Side-chain substitutions in a minibinder against an Adineta biotin carboxylation domain-containing protein

The target was a biotin carboxylation domain-containing protein from Adineta, possibly a single domain of it, with the sequence: MFKSVLIANRGEIVIRVARTLRQLGIESIGIYSEADRYSDHVIAVDRAIELKGAPSGEIYLHGDLIIEIAKKEKAEAVFPGYGFLSENADFAQDCESAGLCFIGITSEQI

Its site combined helix, strand and loop residues, many of them hydrophobic. The starting design, an 80-residue minibinder, was: QNLKKNSKEIKKAAAAILLAILLDEAKDSGDKKKIYRAIKEVLKKNGIDVSKFKSPEEIEKAAQKFVDDYLREQGLIENN

Structure prediction before any mutation:
């Protein structure tokens, strides 16, 4: 079983997934933009990392930054949720190339 | 090195997590059809014959069994 999963999203989906991961005994790592600093999903995850280096409106779409933090925080997998990068095949492949398991819903799951 | 040996376990772990998330989402979704399609696809890719499922309840039960069986294999839940 993975020890930790990074949730590459914001808002209610993060809260729901963090709860599910906790029930499975998995650490949840969340991310947030400056604008979301006080959002409920930040306190719902086991660890929350503020991402900088891109405008706040683009943080959840910044795949390279997300992968960089996932590796730094030693996440074993990335769950993208819905929207943002969840249907981005390049991001899914970049995760796998970086040694991160992409837990995607839609590709082949995409 | 033991990566090849564990690739099947990594796939199972990802599937278990994804099914648990999808099952939770299905409880509150107004449009469950997309969620059930996703569940069936995950099960199929993990060796489960999904052609026999006749109802959403059968899909949910198979997904829950997959999750429970995996957690039991990992020693994360108890059964008596």
């Amino acid at each position: 079983m993975f020890k930790s999963v990074l949730i590459a999203n914001r808002g209610e989906i993060v809260i729901r997934v963090a709860r599910t991961l906790r029930q499975l005994g998995i650490e949840s790592i969340g991310i947030y933009s400056e604008a979301d600093r006080y959002s409920d999903h930040v306190i719902a995850v086991d660890r929350a990392i503020e991402l900088k280096g891109a405008p706040s409106g683009e943080i959840y779409l910044h795949g390279d930054l997300i992968i960089e933090i996932a590796k730094k925080e030693k996440a074993e997998a990335v769950f993208p949720g819905y929207g943002f990068l969840s249907e981005n095949a390049d991001f899914a492949q970049d995760c796998e190339s970086a040694g991160l398991c992409f837990i995607g819903i839609t590709s082949e799951q995409i | 090195q033991n990566l090849k040996k564990n690739s099947k376990e990594i796939k199972k772990a990802a599937a278990a997590i994804l099914l648990a998330i999808l099952l939770d989402e299905a409880k509150d979704s107004g449009d469950k059809k997309k969620i059930y399609r996703a569940i069936k696809e995950v099960l199929k890719k993990n060796g489960i014959d999904v052609s026999k499922f006749k109802s959403p309840e059968e899909i949910e039960k198979a997904a829950q069994k997959f999750v429970d069986d995996y957690l039991r294999e990992q020693g994360l839940i108890e059964n008596n």

All structures and effects on binding were computed, not measured. Each candidate was made from the best design so far, termed the baseline, and all substitutions were in the binder.

Under Ile10Tyr/Ile17Tyr, the predicted interface became far weaker, with no reliable bound arrangement. Both first-helix isoleucines had rested against target Phe2, with binder Ile17 also meeting target Met1, Ile26 and Ile103. Tyrosine may have been too bulky or polar for this patch.

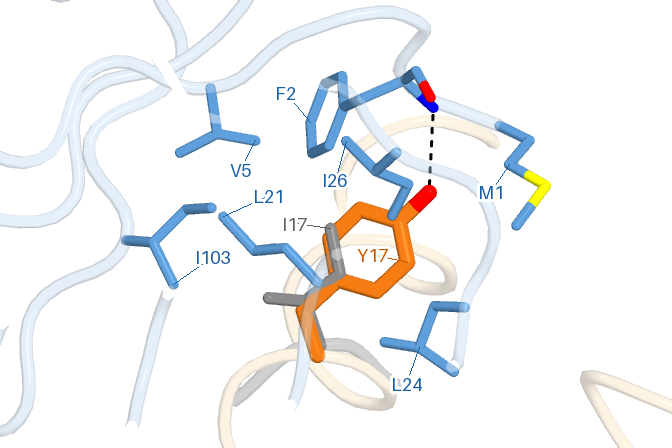
Ile17Tyr is shown with the old side chain gray, the new one orange and target residues, including Phe2 and Ile103, blue. Each close-up shows one of several predicted models, with close polar atoms joined by dashes; the text follows the consensus of the predictions, so the two can differ.

For Asn2Lys/Ala14Leu/Ile21Glu, the prediction was much poorer binding, and the binder could not be placed with confidence. Binder Ile21 had lain against target Val17, Thr20 and Phe79, where burying a carboxylate would plausibly be costly, although the other substitutions may have contributed.

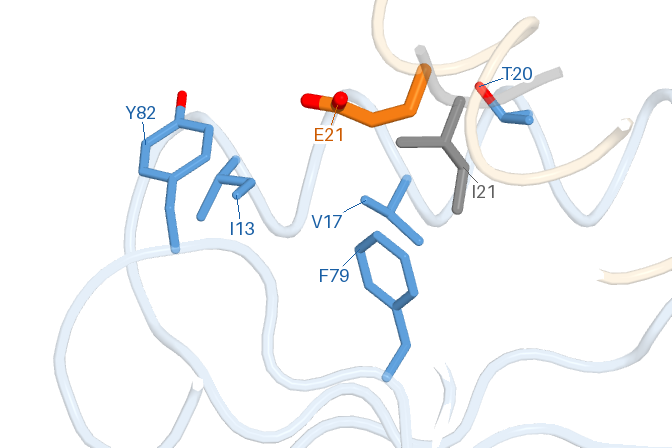
Ile21Glu is shown with target Val17, Thr20 and Phe79.

As a variant of the baseline, Ala20Leu/Gly30Asp was a weaker predicted binder. Neither new residue, in the first helix and a loop respectively, held a target contact. The binder shifted, and its Ala13 and Ile17 lost target Phe2, which new contacts elsewhere apparently did not offset.

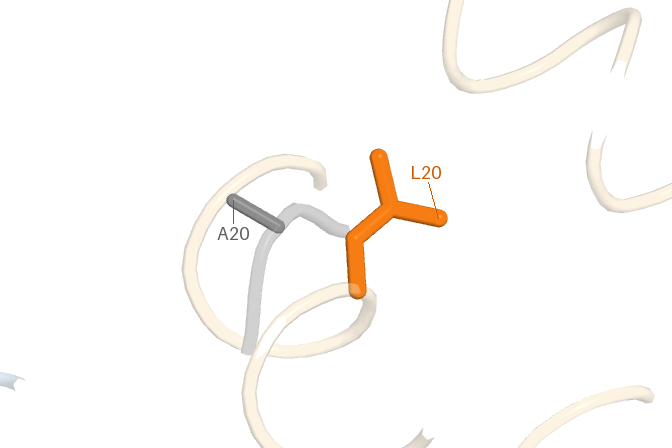
Ala20Leu is shown with the old binder laid onto the new pose.

Ala14Leu/Ala20Lys/Glu25Lys was evaluated and predicted to bind far more weakly than the baseline. No dependable complex emerged. Binder Glu25 had formed a salt bridge with target Arg16, so charge reversal was one plausible cause.

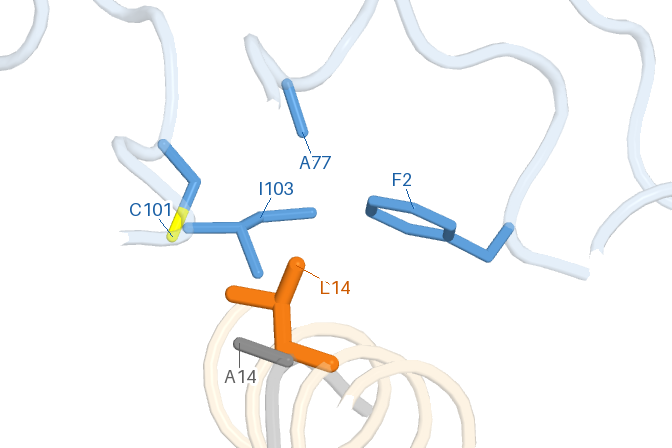
Ala14Leu is shown with target Phe2, Cys101 and Ile103.

Relative to the baseline, Asp24Trp/Glu25Phe/Gln74Ile was expected to bind far worse. Both aromatic rings lay against target Arg16 but replaced salt bridges to it, and third-helix position 74 exchanged a hydrogen bond to the target Met1 backbone for nonpolar contact. Packing seemed a poor replacement for these polar interactions.

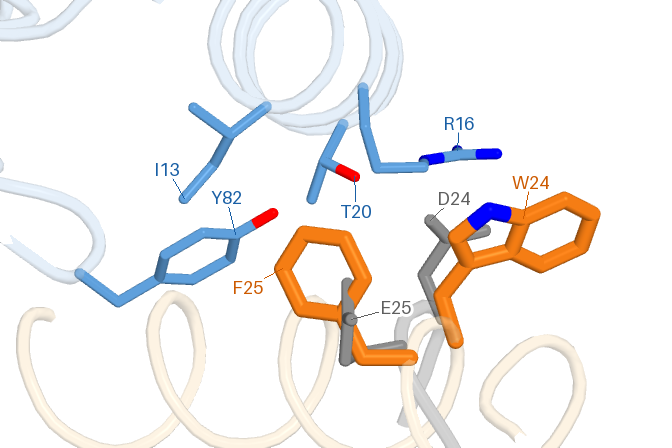
Asp24Trp/Glu25Phe is shown with target Ile13 and Arg16.

With Ile17Asn/Leu71Val, the modelled interface became far weaker, leaving the binder's placement uncertain. Asparagine put a polar amide where isoleucine had met a hydrophobic patch, while valine shortened the third-helix side chain that had reached target Leu24. Either could have been responsible.

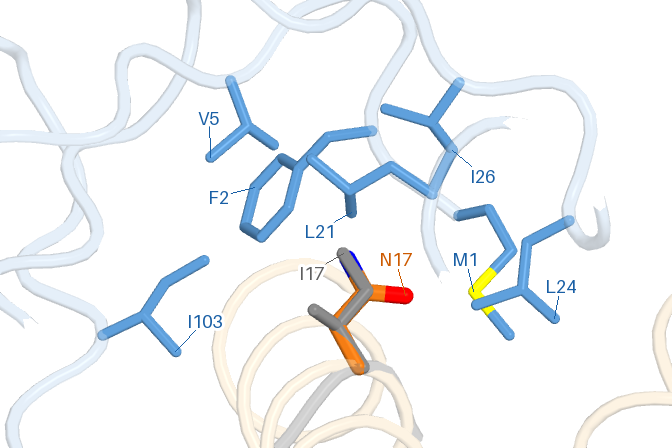
Ile17Asn is shown with target Phe2, Ile26 and Ile103.

The computed result for Leu22Gln/Asp24Asn/Leu71Phe was essentially unaffected binding. Binder Asn24 hydrogen-bonded to target Thr20 instead of pairing with Arg16, and binder Gln22 made no lasting contact. Binder Phe71 reached target Met1 as well as Leu24, so gains and losses may have balanced.

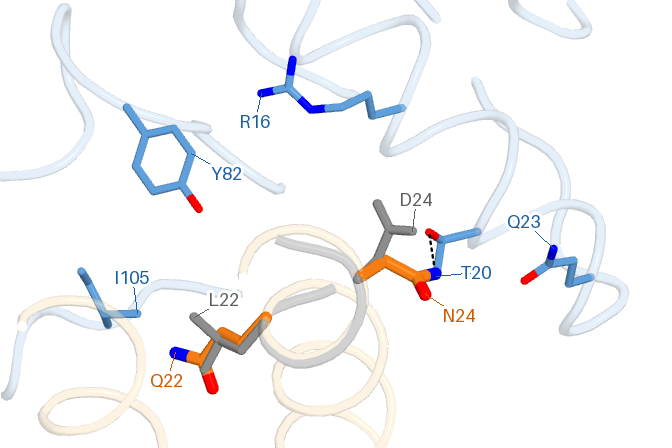
Leu22Gln/Asp24Asn is shown with target Arg16, Thr20 and Tyr82.

The Ala13Gly/Glu41Asp candidate was predicted to be about as effective a binder as the baseline. Glycine kept only a glancing contact with target Phe2, and the shorter second-helix acid lost a marginal one with target Gln109. Neither original side chain appeared essential.

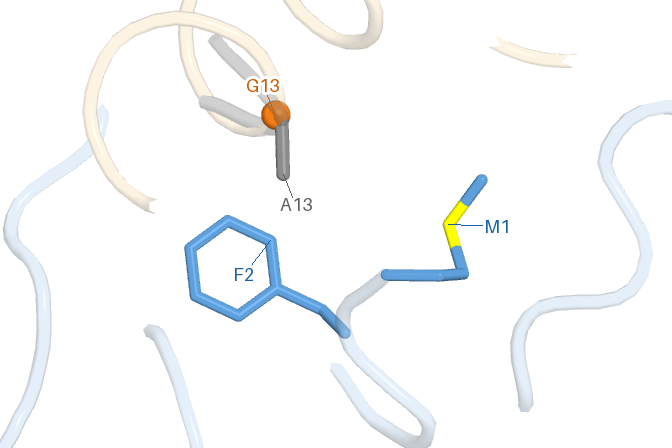
Ala13Gly is shown with target Met1 and Phe2.

On evaluation, Lys5Met/Asp24Asn was predicted to bind more strongly, and it became the baseline. At loop position 5, where lysine had made no stable contact, methionine settled against target Met1 and Phe2, plausibly extending the hydrophobic interface. Binder Asn24 again traded target Arg16 for Thr20. Neither substitution was tested alone.

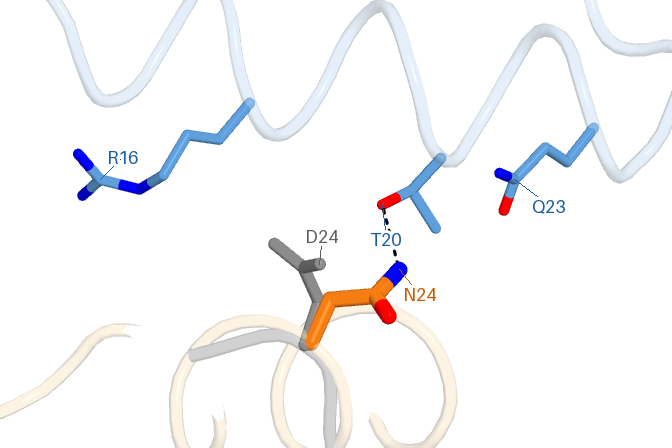
Asp24Asn is shown with target Arg16, Thr20 and Gln23.

Compared with this baseline, Ile10Val/Glu25Ile/Asp28Thr was expected to bind worse. Binder Val10 retained target Cys101, but position 25 gave up its salt bridge to target Arg16 and hydrogen bond to Tyr82 for contact with Ile13. A new hydrogen bond from binder Thr28 to target Arg16 apparently did not compensate.

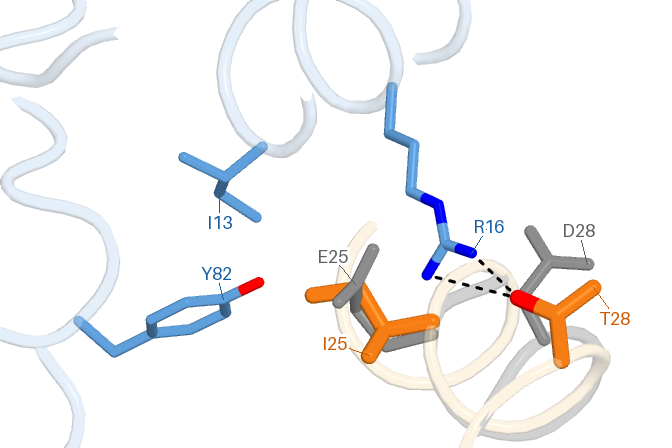
Glu25Ile/Asp28Thr is shown with target Ile13, Arg16 and Tyr82.

Under Ala14Tyr/Lys45Tyr, the predicted interface became much weaker. Binder Tyr14 met target Ile103, but binder Ile10 lost target Cys101 and second-helix position 45 lost target Glu108. A rigid ring at position 14 may have disturbed the neighboring fit.

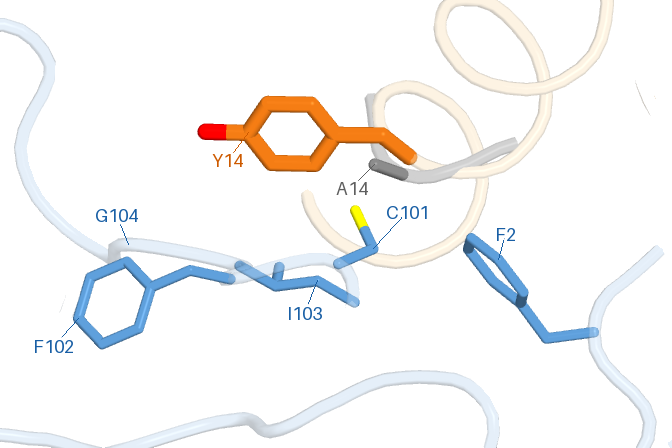
Ala14Tyr is shown with target Phe2, Cys101 and Ile103.

For Ile10Ser/Ala20Leu/Lys45Glu, the prediction was roughly unchanged binding. Position 10 switched from target Cys101 to Phe2, and position 45 lost target Glu108. Binder Leu20 this time lay against target Thr20 and Leu24, suggesting that its fit depended on the accompanying substitutions.

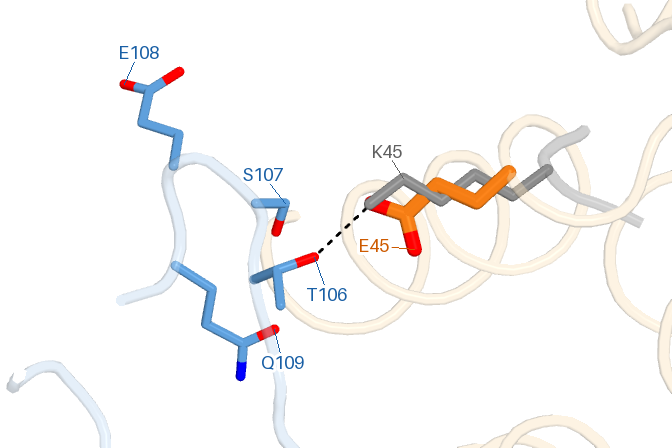
Lys45Glu is shown with target Thr106 and Glu108.

As a variant of the baseline, Ile21His/Ala38Ile/Lys45Ser was a comparable predicted binder. Histidine preserved contact with target Val17, Thr20 and Phe79 and added a hydrogen bond to Thr20, apparently filling the space adequately. In the second helix, binder Ile38 gained target Ile105, while position 45 disengaged.

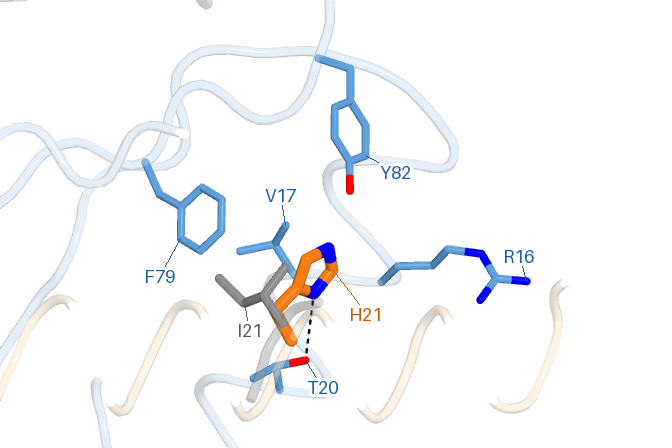
Ile21His is shown with target Val17, Thr20 and Phe79.

Ile21Ala/Glu25Tyr was evaluated and predicted to bind far more weakly. Alanine kept target Phe79 but no longer reached Val17 or Thr20, and tyrosine touched target Arg16 without a complementary charge. Lost packing and the lost salt bridge may both have mattered.

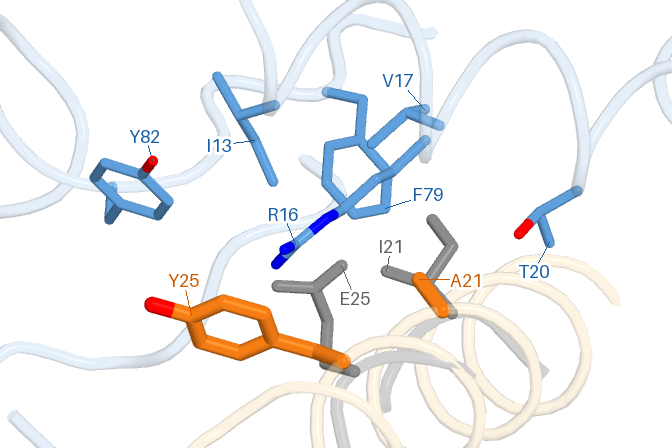
Ile21Ala/Glu25Tyr is shown with target Arg16, Val17 and Phe79.

Relative to the baseline, Gln1Asn/Ala14Lys/Asp28Tyr was expected to bind better, and it was carried forward. Where alanine had only grazed target Phe2, Cys101 and Ile103, lysine lay along them, forming a salt bridge to target Glu96 and a hydrogen bond to the Phe102 backbone. A flexible hydrocarbon stem with a charged tip plausibly suited this mixed surface. Binder Asn1 hydrogen-bonded to the backbone of target Ala75 and Gly99, and binder Tyr28 leaned on target Arg16, so the gain could not be assigned to one substitution.

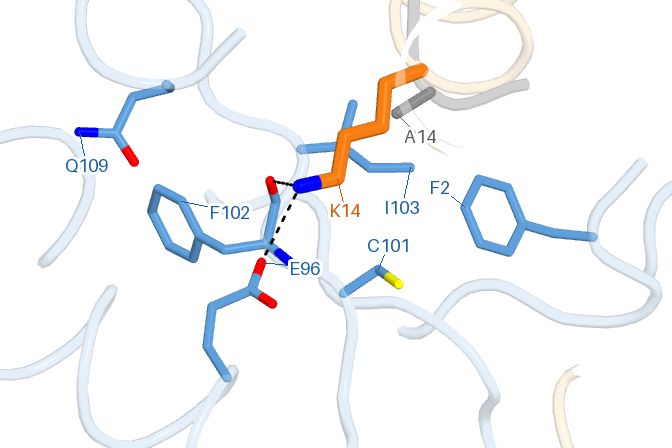
Ala14Lys is shown with target Phe2, Glu96, Phe102 and Ile103.

With Ile17Val/Val42Ile, the modelled interface became stronger, and both substitutions joined the baseline. Valine kept target Met1, Phe2 and Ile103 but lost Ile26. The longer side chain at position 42 reached target Ile110, as did binder Glu41 and Lys45. This second-helix engagement may have outweighed the losses, which included the salt bridge from binder Lys14.

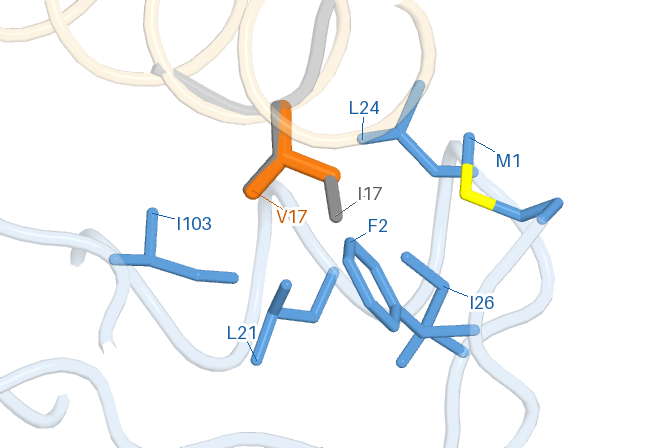
Ile17Val is shown with target Met1, Phe2, Ile26 and Ile103.

The computed result for Glu25Val/Ile42Trp was much poorer binding. Valine removed the salt bridge to target Arg16. Tryptophan contacted target Ile105, Thr106 and Ser107 instead of Ile110, which binder Glu41 and Lys45 also lost. Two anchoring points thus seemed to be disrupted together.

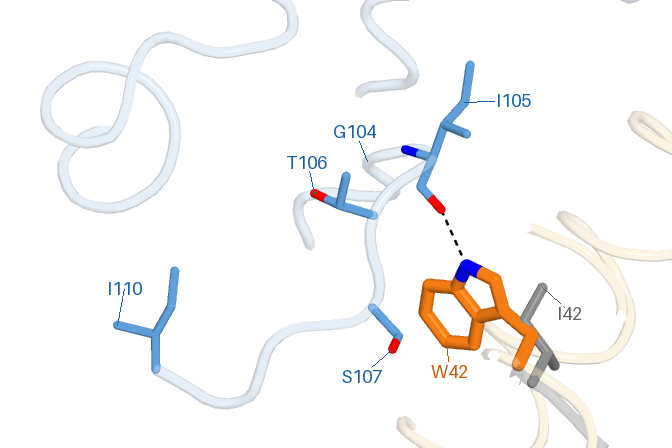
Ile42Trp is shown with target Ile105, Thr106, Ser107 and Ile110.

The Ala38Met/Glu41Ala/Ile42Val candidate was predicted to be about as effective as the baseline, which was retained. Methionine spanned target Ile105 and Ile110, and valine still reached the latter, perhaps offsetting the diminished contact at position 41.

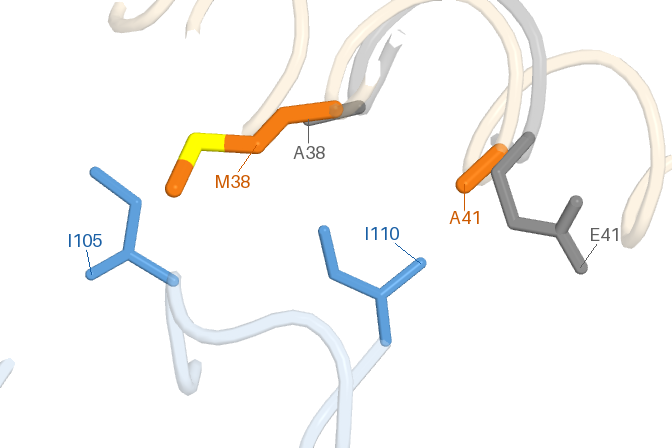
Ala38Met/Glu41Ala is shown with target Ile105 and Ile110.

The best design overall carried Gln1Asn/Lys5Met/Ala14Lys/Ile17Val/Asp24Asn/Asp28Tyr/Val42Ile. It had a confidently modelled interface and was predicted to bind far better than the starting design. Its sequence was: NNLKMNSKEIKKAKAAVLLAILLNEAKYSGDKKKIYRAIKEILKKNGIDVSKFKSPEEIEKAAQKFVDDYLREQGLIENN

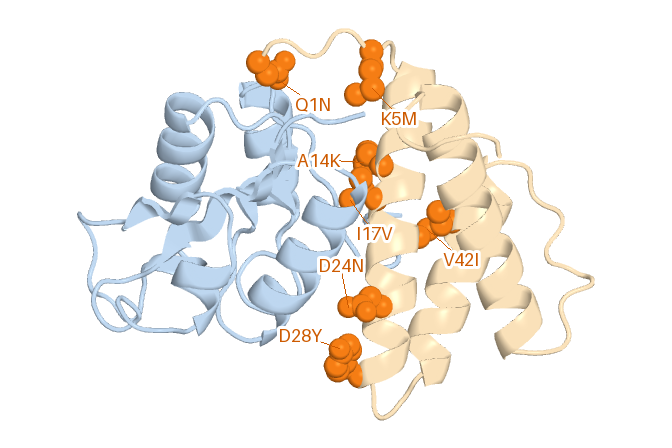
The final complex is shown with the target pale blue, the binder pale orange and side chains differing from the start as orange spheres.

Because substitutions always came in groups, preferences at single positions remained inferences. The predictions favored a first helix with an aliphatic residue, valine or isoleucine, at position 17 against target Met1, Phe2 and Ile103, and a substantial side chain, isoleucine or histidine, at position 21 against target Val17 and Phe79. Binder Leu18, never varied, covered target Ile103 and Ile105. Lysine suited position 14, where it combined packing with a backbone hydrogen bond. Glutamate at position 25, paired with target Arg16, was the most consistent preference, since every candidate replacing it had poorer predicted binding.

Around this core, the predictions favored asparagine at position 1 for backbone hydrogen bonding, methionine at 5 beside target Met1 and Phe2, tyrosine at 28 against target Arg16, and an aliphatic residue at 42 facing target Ile110. The charges at binder positions 24, 28, 41 and 45 appeared dispensable. The predictions disfavored candidates with tyrosine or asparagine at 17, glutamate or alanine at 21, leucine or tyrosine at 14, or tryptophan at 42.